The target is a bacterial MPN domain-containing protein.

Target sequence: MLVINRTVLEAVIAQAREELPYEACGYLAEKNGLVEAAISLTNIDKAADHFSLDPAEQFAAIKAMRGQGQHLRAVYHSHPETPARPSLEDIRLAYDPEISYVIISLADPERFEVKSFRISQGQVSSEEIQLVDEPSLG

Starting nanobody (VHH), numbered sequentially along the chain: QVQLVETGGGLVQAGGSLRLSCATSGFDFSLYAMGWYRQAPGKERELVASISRRGRTNYADSVKGRFTISRDNAKNTISLEMNSLKPDDTAVYYCNIEFPGGKTGGNWGQGTQVTVSS

The predicted pose of the binder on its target:
Amino acid sequence: MLVINRTVLEAVIAQAREELPYEACGYLAEKNGLVEAAISLTNIDKAADHFSLDPAEQFAAIKAMRGQGQHLRAVYHSHPETPARPSLEDIRLAYDPEISYVIISLADPERFEVKSFRISQGQVSSEEIQLVDEPSLG
Amino acid sequence: QVQLVETGGGLVQAGGSLRLSCATSGFDFSLYAMGWYRQAPGKERELVASISRRGRTNYADSVKGRFTISRDNAKNTISLEMNSLKPDDTAVYYCNIEFPGGKTGGNWGQGTQVTVSS
């Protein structure tokens, strides 16, 4: 189960909207069992159907989480035109079974779809998302 | 800053073994997953093996059962033990950091050449 602050998820969706037509991406930071922050990362591919991350931003994000007592809980990216399901490439690149893979679909502009997945050795399982209405419960 | 130095390559006959090593510096090694990649002439670089922060491993189908990745957080190194080598394993081998979400712009080192003769 992915437990996430509602305002954090809303910020991720807002980022995904703002970065259209490109895939948005970033990290979700957890502290005490609650995802309390999102760290937006630059999609250096600038594409609607794939993304790559800048290693300098990835290093900085992980270091910032550690400096605030947080840990990496999930990677997220958006699908501007396709459902919230991991692609074959997403599955192939998912080497860490200890984090979640969150996908935001903007395919329906009136109903955004957000799904969380666990991926282990090419096997995908759905993970429930629980929204919490407080910014931080530390 | 980030440095990745691959060693241990060489010429070996088919069926032989090699052990590659990757020395790392410039980052907090224990916080990251690591991978070994290879690139044969005229081909794209491909992931061969990966190892998570906690030691969970994954392998390309072409090397399963023959290659073993390991890490030593005290020495900031990863290793690739390659057994039952085949001519098709001939490539330059690279190590790199595996970030969640896959693809990166990369901090590739010079790599180490592995040549497997028939």

All structures and effects described here are computational predictions, and binding has not been measured.

## Mutant 1: Y32F

Y32, in the binder's CDR1, packs against F59 and I62 on a target helix. Y32F removes its hydroxyl and keeps the ring. The predicted effect is negative, and the starting design remains the baseline. The mutant cannot be placed reliably on the target. The hydroxyl may support the loop or the interface, although the original contacts do not show how.

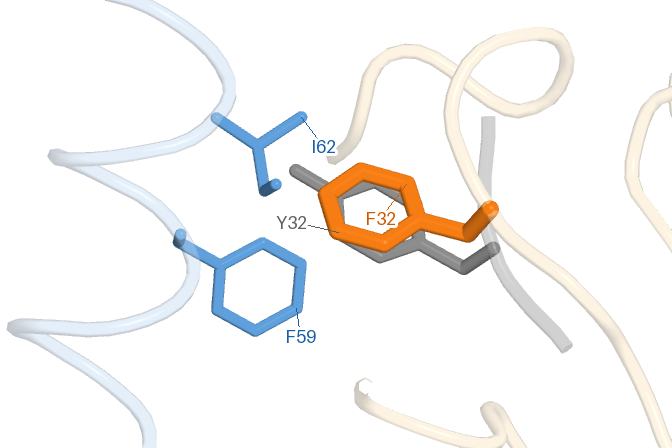
Y32F beside target F59 and I62, with the old side chain in gray, the new one in orange and target residues in blue. Here and below, any dashes link polar atoms that lie close in one sampled model; the text goes by what most predictions agree on, which may be fewer bonds.

## Mutant 2: Y32I

Y32I replaces the same tyrosine, which lies against target F59 and I62, with a branched aliphatic residue. This substitution is predicted to destabilize the complex and is dropped. Again, no dependable binding mode emerges. Since neither phenylalanine nor isoleucine replaces tyrosine well, hydrophobicity alone seems insufficient here.

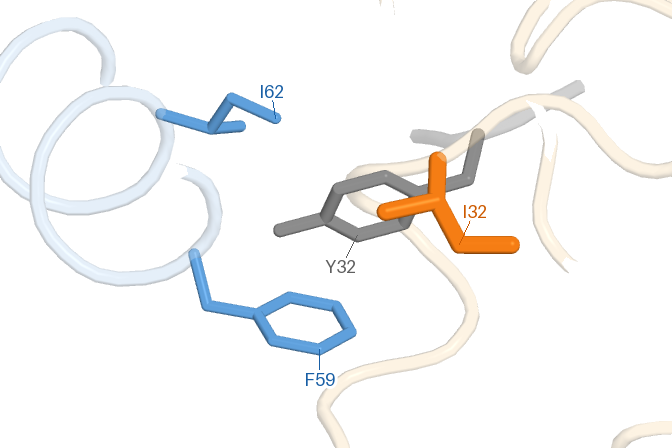
Y32I with target F59 and I62.

## Mutant 3: F99L

F99, in the binder's CDR3, rests on the helical target residues P55, Q58 and F59. F99L exchanges its ring for a smaller hydrophobic side chain. The predicted effect is positive, and this mutant becomes the baseline.

L99 keeps the same packing partners. The backbone of binder P100 gains a hydrogen bond to target Q58, and R53 in CDR2 gains salt bridges to target D96 and E98. Leucine probably fills the site while letting the binder settle into a position that suits these polar contacts.

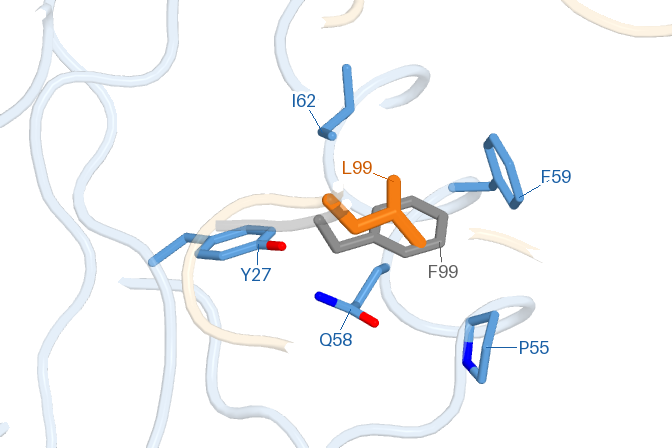
F99L with target Y27, P55, Q58, F59 and I62.

## Mutant 4: Y32F

Y32F, at the CDR1 tyrosine that contacts target F59 and I62, is now tested alongside F99L. It is predicted to destabilize the complex strongly, so Y32 stays. The mutant's placement is uncertain. The preference for tyrosine holds in both backgrounds, which suggests a role for the hydroxyl even though no hydrogen bond to the target is evident.

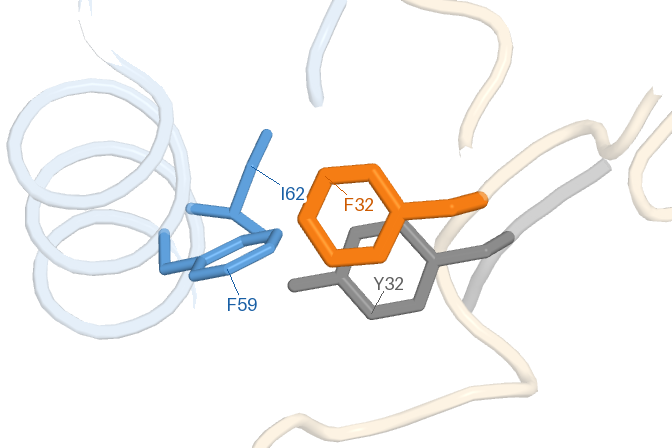
Y32F, in the F99L background, with target F59 and I62.

## Mutant 5: L31G

Binder L31, in CDR1, packs against R66 on a target helix, and L31G removes its side chain. The predicted effect is negative and large, and the baseline keeps leucine. No reliable complex is obtained. Arginine offers a hydrocarbon stem that leucine can cover, so the likely causes are the loss of this packing and the flexibility that glycine adds next to binder Y32.

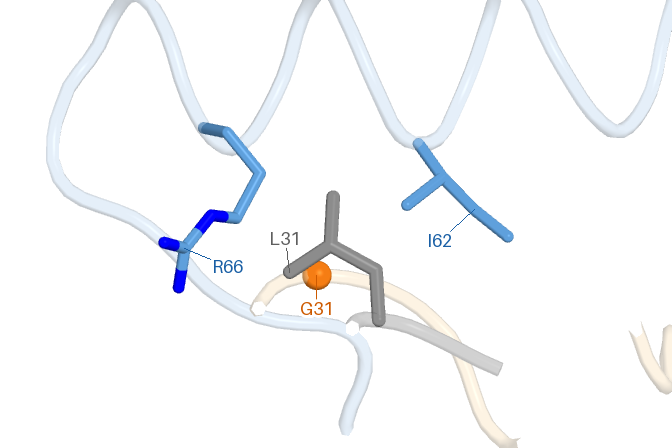
L31G with target I62 and R66.

## Mutant 6: G101S

G101, in the binder's CDR3, only grazes target F51, L53 and V75. G101S adds a small polar side chain. The substitution is predicted to destabilize the complex and is not retained. S101 does pack against target F51, but the added contact brings no net benefit. A hydroxyl may be poorly suited to these nonpolar neighbors, or the loop may need a backbone conformation that favors glycine.

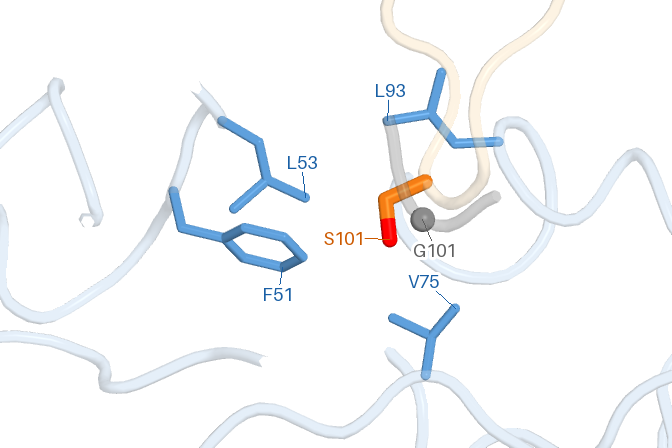
G101S with target F51, L53, V75 and L93.

## Mutant 7: L99V

L99V shortens the CDR3 leucine that lies on target P55, Q58 and F59. A large negative effect is predicted, and L99 is kept. The mutant has no well-defined position on the target. The earlier gain with leucine therefore does not reflect a simple preference for smaller residues. Valine branches close to the backbone and probably lacks the reach that both leucine and phenylalanine provide.

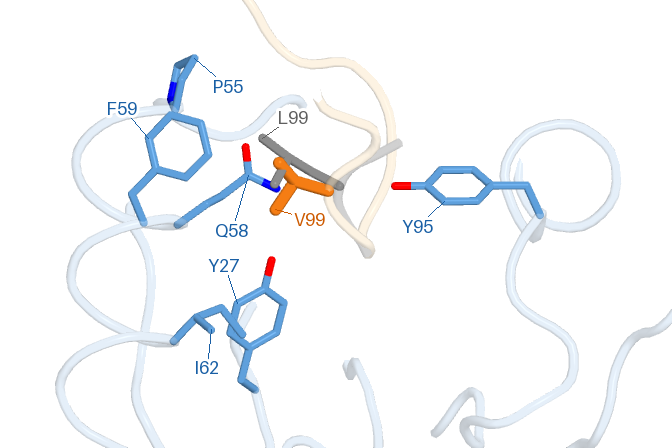
L99V with target Y27, P55, Q58, F59, I62 and Y95.

## Mutant 8: G101Q

G101Q places a longer polar side chain at the CDR3 glycine that brushes target F51, L53 and V75. The complex is predicted to be strongly destabilized, and the baseline is unchanged. Contacts cannot be assigned with confidence. Glutamine fares worse than serine, consistent with limited room or with a growing cost of placing polar groups against this nonpolar surface.

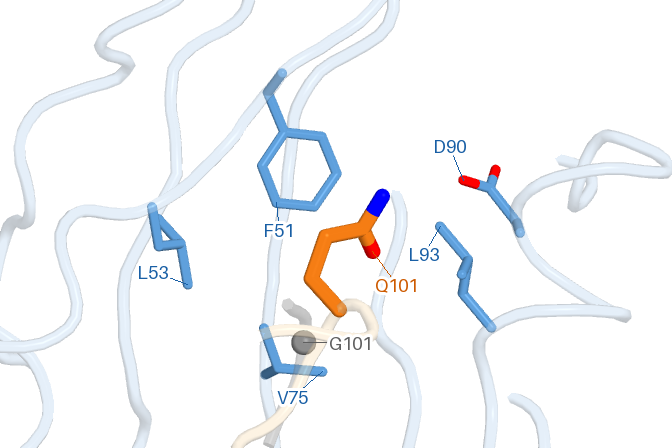
G101Q with target F51, L53, V75, D90 and L93.

## Mutant 9: E98M

Binder E98, in CDR3, packs against Y95 in a target loop. E98M replaces its charged side chain with an uncharged one of similar length. This is predicted to stabilize the complex, and the baseline now carries E98M and F99L.

M98 contacts the same tyrosine, so the likely gain lies in the chemistry of the contact. Methionine's flexible, sulfur-containing chain suits an aromatic ring. The substitution also removes a negative charge facing a loop that bears the target's own D96 and E98.

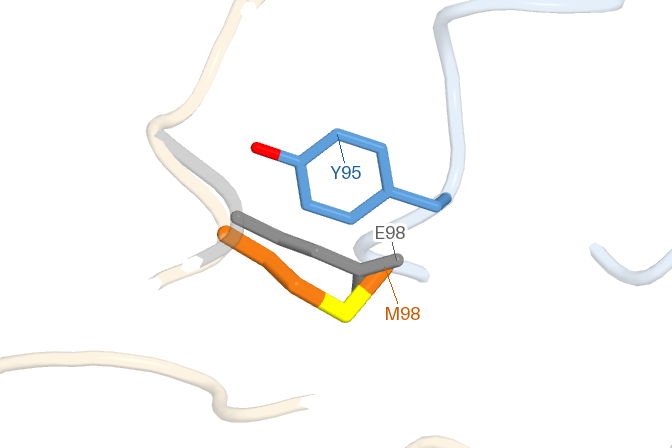
Binder substitution E98M with target Y95.

## Mutant 10: M98F

M98F puts an aromatic ring in place of the CDR3 methionine that contacts target Y95. The predicted effect is strongly negative, so methionine remains. The mutant yields no trustworthy binding mode. Glutamate and methionine are both unbranched near the backbone and flexible, whereas phenylalanine may be too broad and rigid for this space.

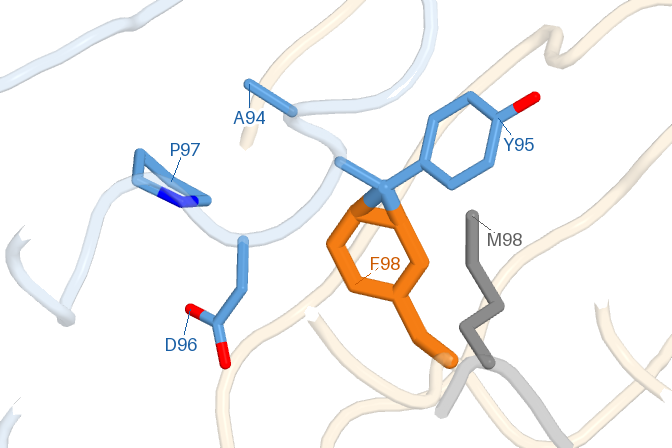
M98F with target A94, Y95, D96 and P97.

## Mutant 11: P100V

In the baseline, binder P100 in CDR3 packs against target Y27, I62 and L72, and its backbone hydrogen-bonds to target Y27 and Q58. P100V replaces its ring with a branched side chain. The substitution is predicted to destabilize the complex and is discarded.

V100 keeps the packing on target Y27 and the bond to Q58, but loses the bond to Y27. It also trades target I62 and L72 for V75 and I99. Proline's constrained backbone probably holds the loop in a better geometry for these contacts.

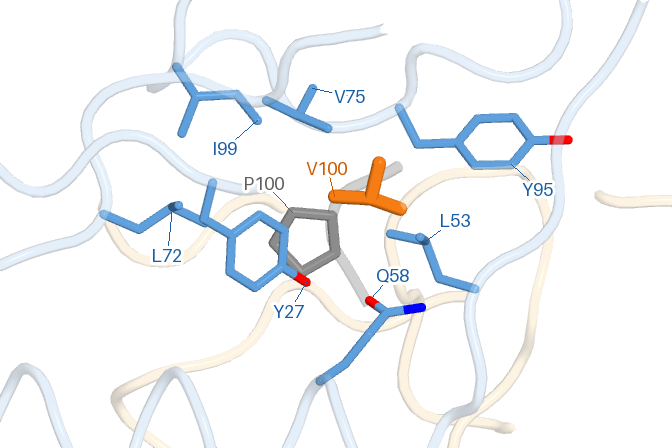
P100V with target Y27, L53, Q58, L72, V75, Y95 and I99.

## Mutant 12: R54N

R54, in the binder's CDR2, packs against target E98. R54N makes this residue shorter and neutral. The predicted effect is essentially neutral, and the baseline keeps arginine. N54 preserves the packing and adds a hydrogen bond to target E98, while binder R53 loses its salt bridge to target D96. These changes may offset each other, and a positive charge at position 54 appears dispensable.

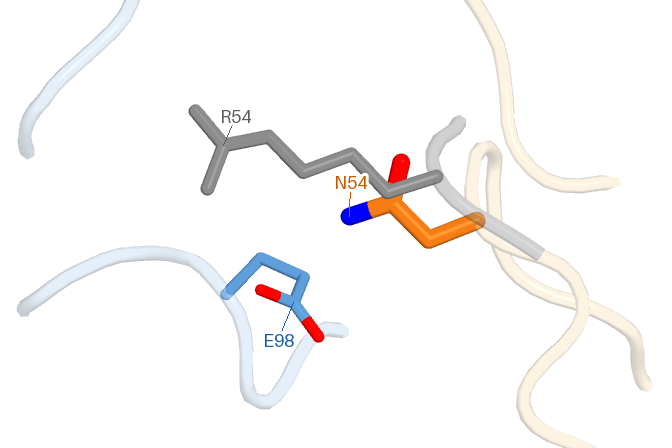
R54N with target E98.

## Mutant 13: G102L

Binder G102, in CDR3, makes only marginal contact with target L93 and Y95. G102L introduces a bulky hydrophobic side chain. Strong destabilization of the complex is predicted, and the substitution is not carried forward. L102 packs against target F51, which is not one of the glycine's partners. This suggests that the loop or side chain must turn elsewhere to accommodate the bulk, at a cost the new contact does not repay.

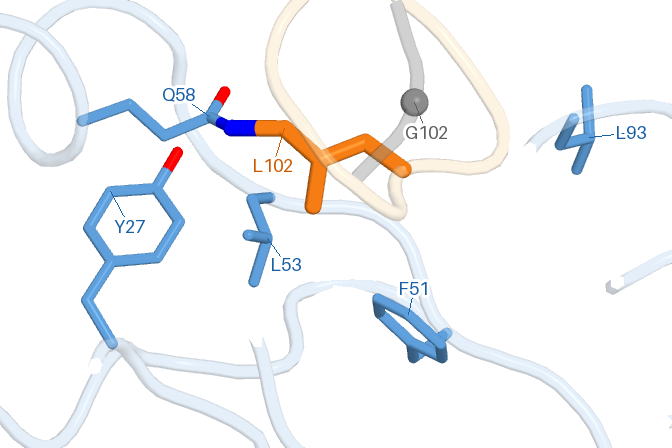
G102L with target Y27, F51, L53, Q58 and L93.

## Mutant 14: I97F

I97, at the start of the binder's CDR3, packs against target F59. I97F makes this an aromatic pair. The predicted effect is negative, and isoleucine is retained.

F97 still contacts target F59, and binder K103 gains packing and a hydrogen bond with target S52. However, binder P100 loses its packing on target I62. The larger ring seems to shift CDR3, exchanging a hydrophobic contact for others of less value.

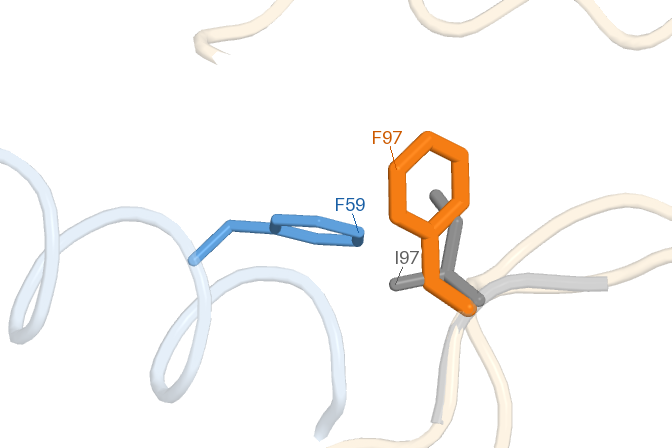
I97F with target F59.

## Mutant 15: G102I

G102I places a side chain that branches near the backbone at the CDR3 glycine lightly touching target L93 and Y95. It is predicted to destabilize the complex severely, and G102 stays. No credible arrangement on the target is found. With leucine also disfavored, this position probably needs glycine's small size or backbone freedom, although small side chains remain untested.

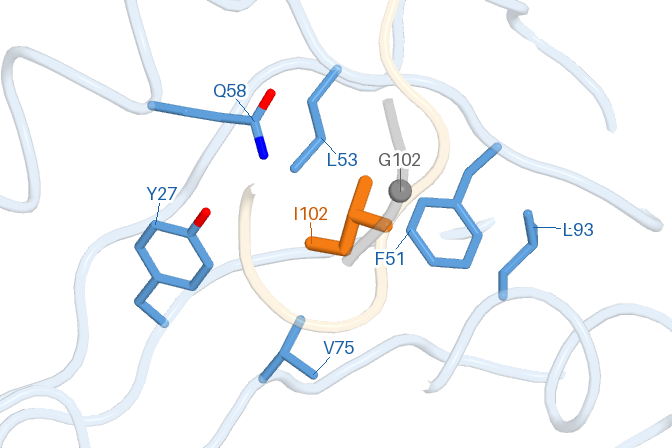
G102I with target Y27, F51, L53, Q58, V75 and L93.

## Mutant 16: A33N

Binder A33, in CDR1, has no persistent contact with the target. A33N replaces its methyl group with an amide-bearing side chain. The predicted effect is positive and large, and A33N joins E98M and F99L in the baseline.

N33 hydrogen-bonds to target D96. In CDR2, R53 gains packing on target E98 and R56 gains a hydrogen bond to the backbone of target P97, although R56 also comes close to the like-charged target R118. Asparagine probably supplies a donor that alanine lacks and helps seat CDR2 against the acidic loop, outweighing any repulsion.

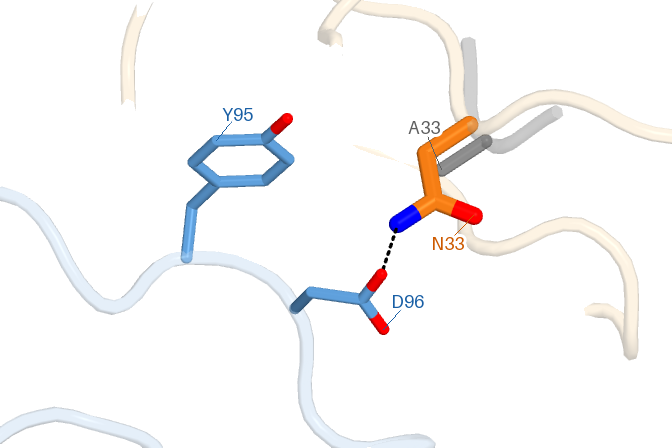
A33N with target Y95 and D96.

## Mutant 17: L99V

L99V is tested again, now with A33N and E98M present, at the CDR3 leucine that contacts target P55, Q58 and F59. The substitution is predicted to destabilize the complex greatly, and the baseline stands. V99 packs against target Q58 and F59 but no longer reaches P55. Leucine and phenylalanine both contact that proline, supporting the inference that valine is too short.

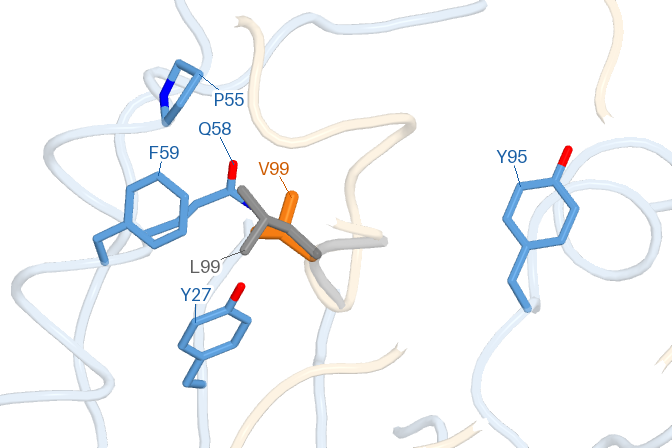
L99V, in the background containing A33N and E98M, with target Y27, P55, Q58, F59 and Y95.

## Final design

The best design carries A33N, E98M and F99L. It is predicted to form a much more stable complex than the starting nanobody, with moderate confidence in the modelled interface.

Final sequence: QVQLVETGGGLVQAGGSLRLSCATSGFDFSLYNMGWYRQAPGKERELVASISRRGRTNYADSVKGRFTISRDNAKNTISLEMNSLKPDDTAVYYCNIMLPGGKTGGNWGQGTQVTVSS

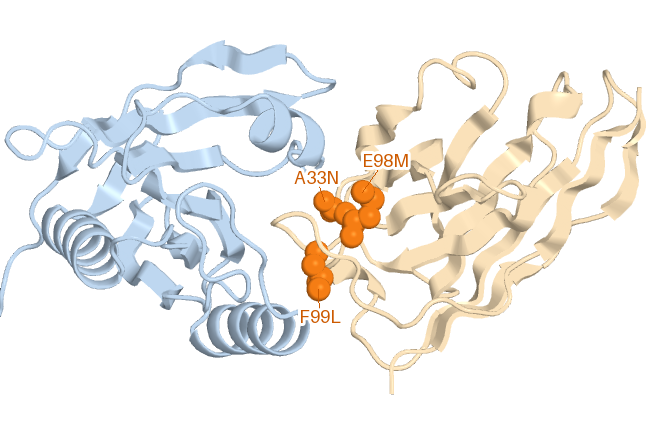
The final complex, with the target in pale blue, the binder in pale orange and side chains that differ from the start as orange spheres.

## What the predictions favor

On the target's helical surface from P55 to R66, the predictions favor closely fitted packing by binder L31, Y32, I97 and L99. Position 99 needs enough reach to contact target P55, with leucine preferred to phenylalanine and valine strongly disfavored. Position 32 favors tyrosine over phenylalanine or isoleucine, position 97 favors isoleucine over phenylalanine, and position 31 tolerates glycine poorly. Binder P100 extends the packing to target Y27 and L72, makes backbone hydrogen bonds to target Y27 and Q58, and is preferred to valine.

Along the target loop from Y95 to E98, the predictions favor a flexible, uncharged methionine at binder position 98 against target Y95, and an asparagine at position 33 to hydrogen-bond with target D96. CDR2 complements the loop's acidic residues, with salt bridges from binder R53 to target D96 and from binder R56 to target E98, though neither arginine is tested by substitution. Position 54 accepts arginine or asparagine.

The predictions argue against a charged glutamate or a rigid phenylalanine at binder position 98, polar side chains at G101 and bulky ones at G102. Both glycines are best retained despite their sparse contacts, since added packing at these positions does not improve the modelled complex.